Nanobody substitutions against a LysR family regulator

A helix-borne tyrosine, offering both an aromatic ring and a hydroxyl group, was the landmark of this site on a LysR family transcriptional regulator from Bacillales. The binder was a nanobody (VHH), and each variant was compared with the parent, meaning the best design up to that point. Every structure and outcome here reflects a prediction model's view of the interface, not a laboratory measurement.

Target sequence: MELRHLESFKVVCEQLHFTKAAELLNIAQPTLSQQIKALEDGIGTPLFDRMGKRIAITEAGHILYEQCIQIFRNLDYAHDAINDLRTMQRGKLVLGVLPCDLDELLTPVMIEFYQEFPNIFSGSIEK

Starting nanobody: QVQLQESGGGLVQPGGSLRLSCAASGTISRFDSAGWYRQAPGKERELVASIFPGDGTQYAESVEGRFTISRDNVKNTLYLQMNSLKPEDTAMYYCRDATTRSWGQGTQVTVSS

A model of the two together, with the target as the first chain:
């Protein structure tokens, strides 16, 4: 399940028209159809029904669509939060605080932070 | 916090019309992706109509051509126009904001001869 395919799926749901969705995504309609088919194959059930001239969203499609709304809102939030950290890093430094609860690899800001201040929290950085 | 309140239900004769409204209170709901659901006694809640940001709409087969979903972004209100009502349309009607995953309290629609 790829984010590109989820984005394409979300736009198809919102337009209920493959050609209009392809135009909004700036891709060819055959490419869009392949992305949706790949998503349906990966999930194991159809996400759309063809109804003559119309398409309809299946029950599974509605479930996935509501999750897609949340996924992309969370990604937007993460982008904004990371950009705020980068803005703060340019003019300000929070050296006396150990704010990181992150166990995963690293935002670009955290990588840049470790490179610029490798020894400030040497005992704390290993968590 | 989004709170949704349905109104406009009531008792109506077959062939009549009703217009349901769903008002959002709180900071953010615009009904960009929203829907109407209904639940008859002893049945599961079912989708009646959906509306999307591109103004695309989808209707249950049983109501297509008779019901129209719409919204007013200025009033933060979702509507369901119900025409040519049938006894089978008798149910509690609920609105849903898909973005916040919020449900309303419901408004009863009763169609009886």

Numbering runs sequentially along each chain, without an antibody scheme. In the starting model, Ser33 of CDR1 and Phe52 of CDR2 met that tyrosine, target Tyr65. CDR2 also reached target Glu14 and the strand around Ile57, while CDR3 lay along the target helix from Glu66 to Arg73.

The first variant, Q58V, was predicted to underperform the parent. Gln58 in CDR2 had rested against target Ala56 and Ile57, hydrogen-bonding to the Ile57 backbone and to His62. The variant could not be placed reliably, but valine's short, nonpolar side chain can form neither bond, which probably explained the loss.

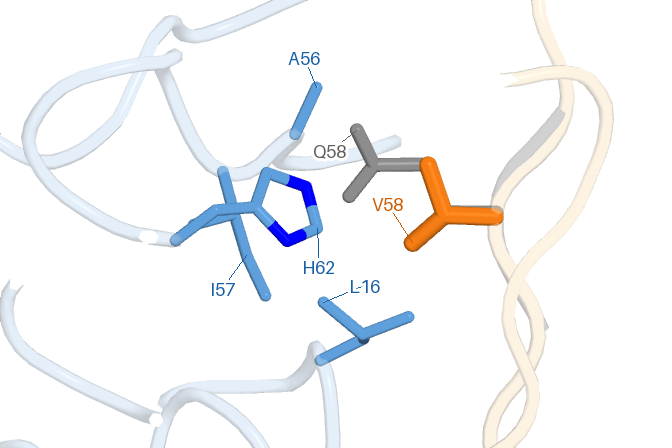
Q58V laid onto the parent's pose, with the old side chain gray, the new one orange and target Leu16, Ala56, Ile57 and His62 blue. Only one of the repeated predictions is pictured each time, with dashes for its possible hydrogen bonds; the text counts only contacts that most of the models share.

Scoring A98Y suggested far better predicted binding, and this variant became the parent. Ala98 in CDR3 had touched only target Glu66, whereas tyrosine lay against His62, Tyr65 and Glu66. Elsewhere, binder Ser50 gained a hydrogen bond to target His62, framework Leu47 lost contact with that histidine, and binder Arg101 reached Glu66. The ring plausibly covered helix surface that a methyl group had left bare.

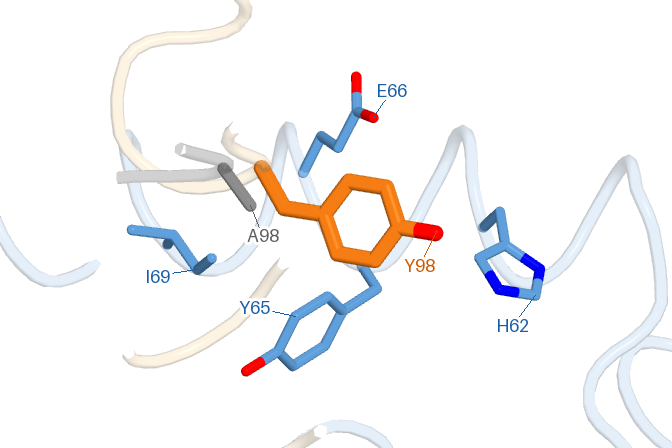
A98Y beside target His62, Tyr65, Glu66 and Ile69.

The computed binding call for S50Y was a large loss. Ser50 in CDR2 had supplied the new hydrogen bond to target His62, and with tyrosine no dependable pose emerged. There may have been too little room for a ring where the small hydroxyl group had fitted.

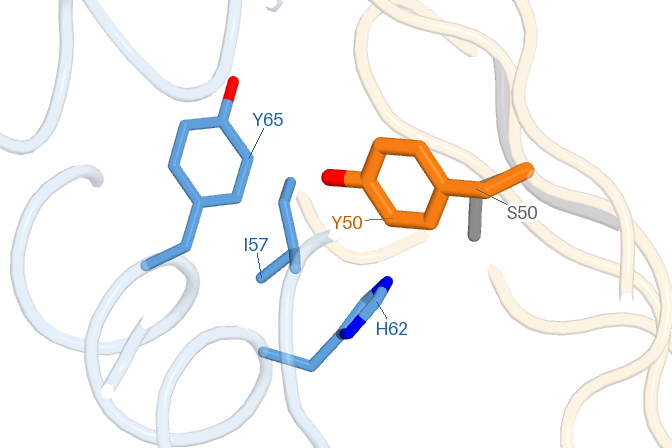
S50Y laid onto the parent's pose near target Ile57, His62 and Tyr65.

P53R was predicted to fall far short of the parent. Pro53 in CDR2 had leaned on target Glu14, and the arginine variant had no trustworthy placement. Although arginine can pair with glutamate, proline's compact shape and its restraint on the loop may have mattered more.

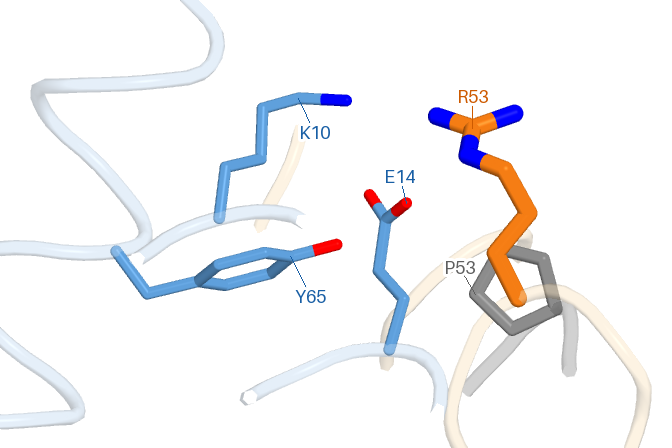
P53R laid onto the parent's pose near target Lys10, Glu14 and Tyr65.

Scoring S33K pointed to much poorer modelled binding. Binder Ser33 had both touched target Tyr65 and hydrogen-bonded to it. Lysine left the pose uncertain, perhaps because a long, charged chain could not reproduce such a short-range contact.

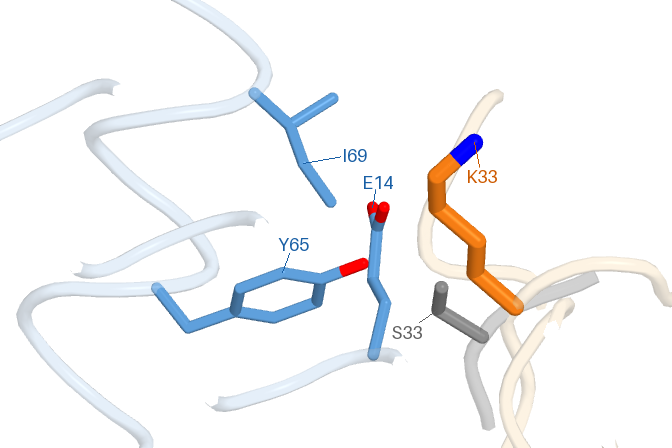
S33K with target Glu14, Tyr65 and Ile69.

For Y98R, the predicted effect on binding was a large loss. Binder Tyr98 had spanned target His62, Tyr65 and Glu66, while arginine gave no convincing complex. The chance of a salt bridge to Glu66 apparently could not replace the broad aromatic surface.

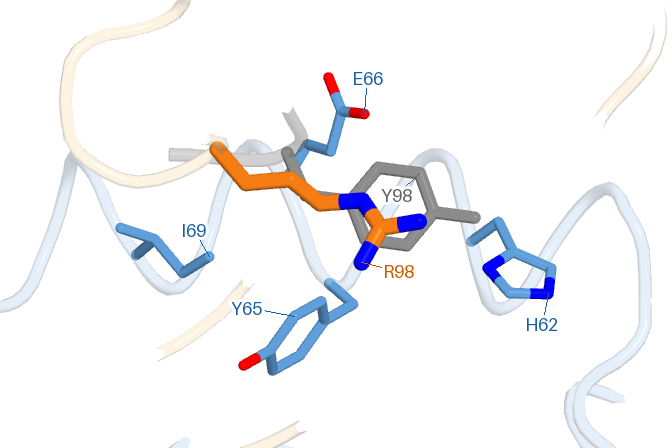
Y98R with target His62, Tyr65, Glu66 and Ile69.

S33Y underperformed the parent by a wide margin in the prediction. Tyrosine retained a hydroxyl but carried it much farther from the backbone than the serine that had bonded to target Tyr65. No reliable pose was found, and crowding was a likely cause.

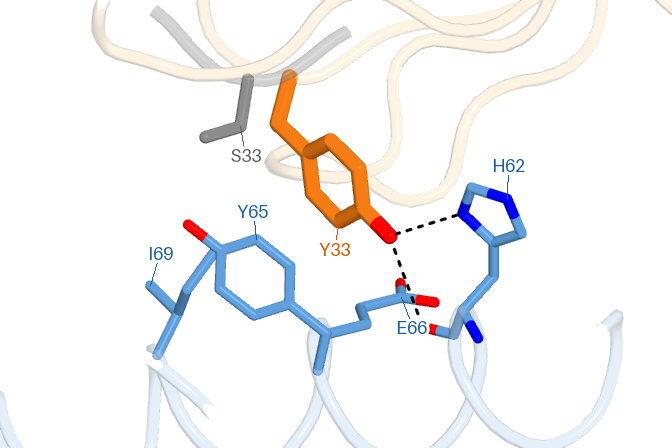
S33Y with target His62, Tyr65, Glu66 and Ile69.

Scoring S33D suggested far weaker predicted binding. Aspartate was closer to serine in size, yet it too left the complex poorly defined, possibly because burying a charge beside target Tyr65 was costly. Taken together, the substitutions at binder position 33 implied a need for a small, neutral side chain.

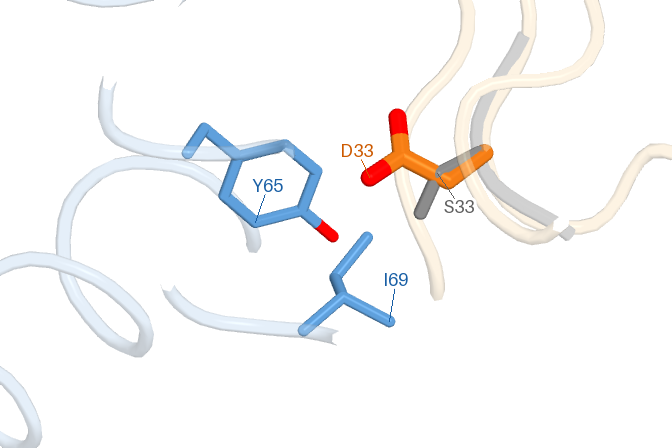
S33D laid onto the parent's pose near target Tyr65 and Ile69.

The modelled binding call for T99R was a large loss. Thr99 in CDR3 had hydrogen-bonded to target Gln70 through its backbone, a bond arginine could in principle have kept. The variant could not be positioned with confidence, and repulsion from nearby target Arg73 was one possible reason.

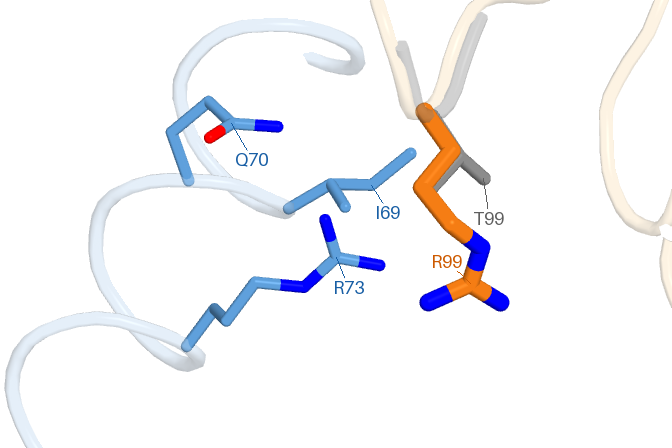
T99R laid onto the parent's pose near target Ile69, Gln70 and Arg73.

R101Q was predicted to outperform the parent and was carried forward with A98Y. Arg101 in CDR3 had contacted target Glu66 and Gln70. Glutamine kept only the Glu66 contact, while binder Glu61 picked up one with target Met51. These shifts did not clearly explain the gain, though less positive charge near target Arg73 may have helped.

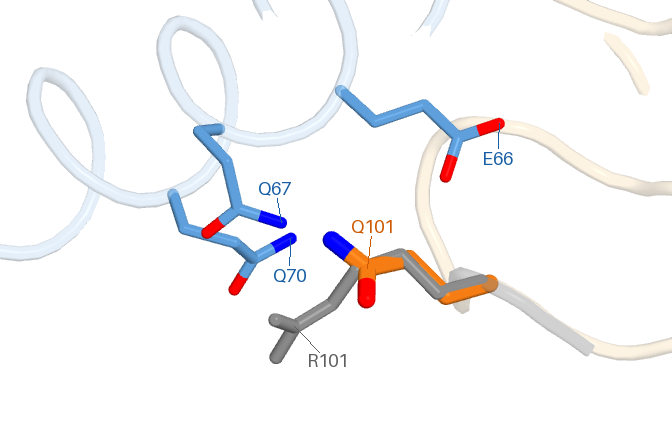
R101Q beside target Glu66, Gln67 and Gln70.

Scoring T99D indicated essentially unchanged predicted binding, so threonine stayed. Aspartate preserved the backbone hydrogen bond to target Gln70, gave up threonine's contact with Ile69 and formed a salt bridge with Arg73. The new ion pair may have just offset the lost nonpolar packing.

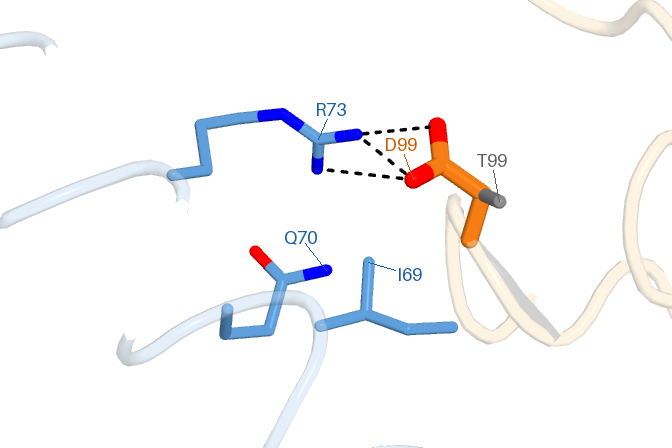
T99D beside target Ile69, Gln70 and Arg73.

For G54D, the computed binding call was a steep loss. Gly54 in CDR2 had made a backbone-to-backbone hydrogen bond with target Glu14, and aspartate yielded no credible pose. In this parent, so close an approach probably left little tolerance for a side chain, especially an acidic one next to a glutamate.

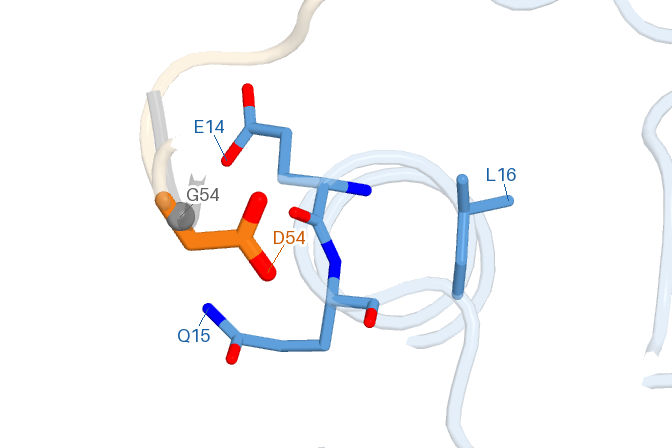
G54D laid onto the parent's pose near target Glu14, Gln15 and Leu16.

G56N outperformed the parent in the prediction and joined the retained substitutions. Gly56 in CDR2 had only grazed target Glu14 and Leu16. Asparagine hydrogen-bonded to the Glu14 backbone and settled against Gln15, although the contact between binder Glu61 and target Met51 disappeared. The neutral amide seemed to give the loop a firmer hold on this edge of the site.

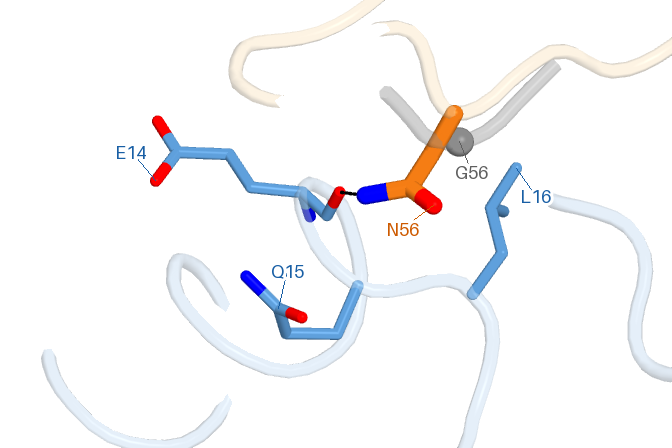
G56N beside target Glu14, Gln15 and Leu16.

Scoring R96K suggested about the same modelled binding, and arginine was retained. At this CDR3 position, both residues lay against target Glu66 and formed a salt bridge with it. The positive charge appeared to count for more than the shape of the group carrying it.

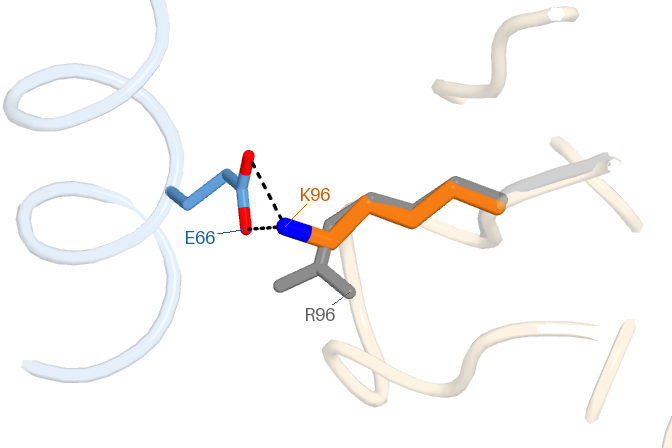
R96K beside target Glu66.

The predicted binding call for G54E was no real change, and glycine remained. With Asn56 in the parent, binder Gly54 no longer held a steady target contact, and glutamate merely brushed target Gln15. The contrast with G54D may have arisen because Asn56 now bonded to the target's Glu14 backbone, or because glutamate held its charge farther out. Since both parent and side chain differed, the two explanations could not be separated.

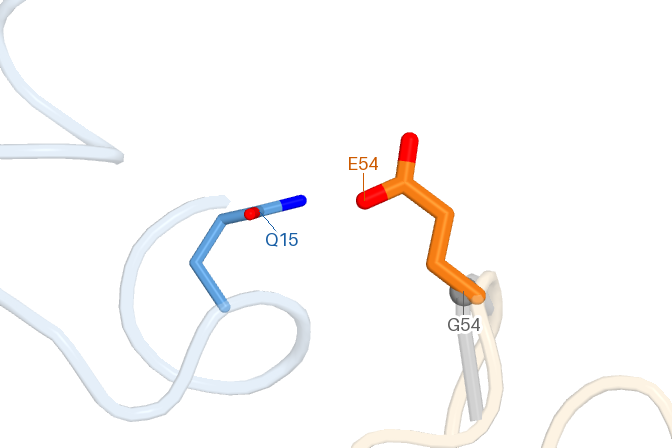
G54E beside target Gln15.

T99E was predicted to roughly match the parent and was not adopted. Binder Thr99 now touched target Ile69 and Arg73 as well as bonding to Gln70 through its backbone. Glutamate kept all but the Arg73 contact. As with aspartate, an acidic side chain seemed acceptable here without adding anything.

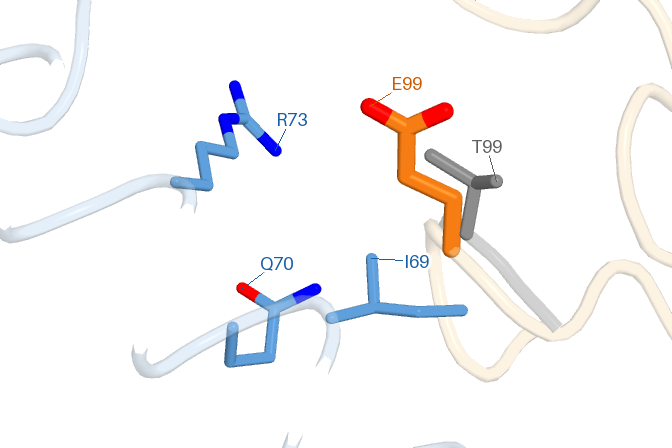
T99E beside target Ile69, Gln70 and Arg73.

Scoring F52W suggested far poorer predicted binding. Binder Phe52 had nestled among target Glu14, Leu16, Ile57 and Tyr65, and tryptophan kept these neighbors while adding Cys13 and His62. However, binder Asn56 shifted its packing from target Gln15 to Leu16, and the backbone bond of binder Thr99 moved from target Gln70 to Arg73. The larger ring may have pushed the surrounding loops out of their preferred fit, despite touching more of the target itself.

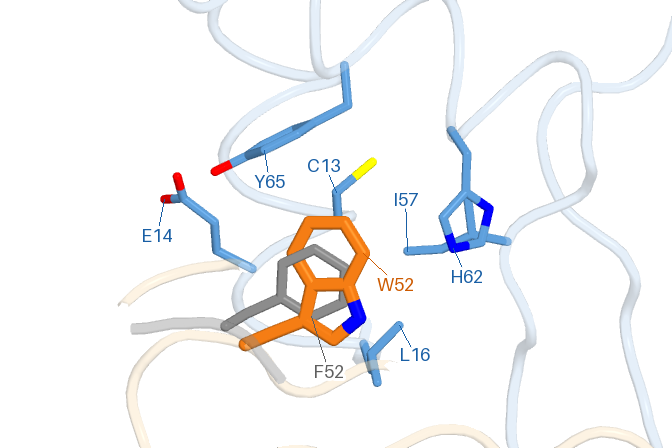
F52W among target Cys13, Glu14, Leu16, Ile57, His62 and Tyr65.

The best design overall was G56N+A98Y+R101Q, which had a confidently modelled interface and was predicted to bind far better than the starting nanobody.

Final sequence: QVQLQESGGGLVQPGGSLRLSCAASGTISRFDSAGWYRQAPGKERELVASIFPGDNTQYAESVEGRFTISRDNVKNTLYLQMNSLKPEDTAMYYCRDYTTQSWGQGTQVTVSS

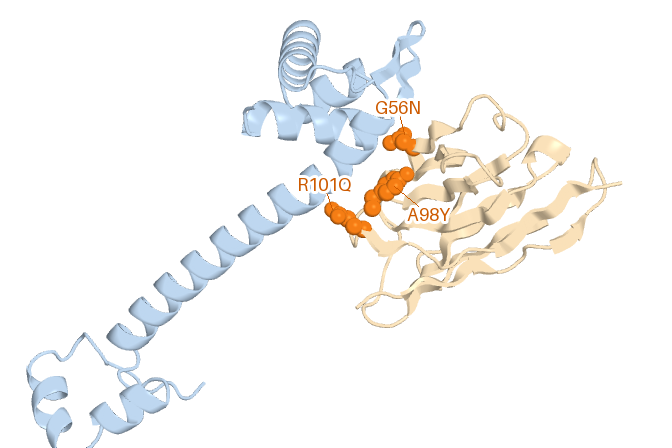
The whole final complex, with the target pale blue, the binder pale orange and the side chains that differ from the start as orange spheres.

The predictions favored a binder that surrounded target Tyr65 with tyrosine at 98, phenylalanine at 52 and a small, neutral serine at 33. Around this core they preferred uncharged hydrogen-bonding side chains: Ser50 for target His62, and Asn56, Gln58 and Gln101 for the target backbone at Glu14, Ile57 and Glu66, respectively, in the final model. Binder Pro53 was best left against target Glu14, and either arginine or lysine at 96 served target Glu66. Framework Glu64 paired with target Arg54, but its contribution was untested.

The predictions argued against extra bulk at binder positions 33, 50 and 52, either charge at 33, valine at 58, and arginine at 53, 98 or 99. Acidic side chains brought no predicted benefit at 99 and were at best tolerated at 54. The most productive places to add size were 98 and 56, where a very small residue faced target surface it had scarcely used.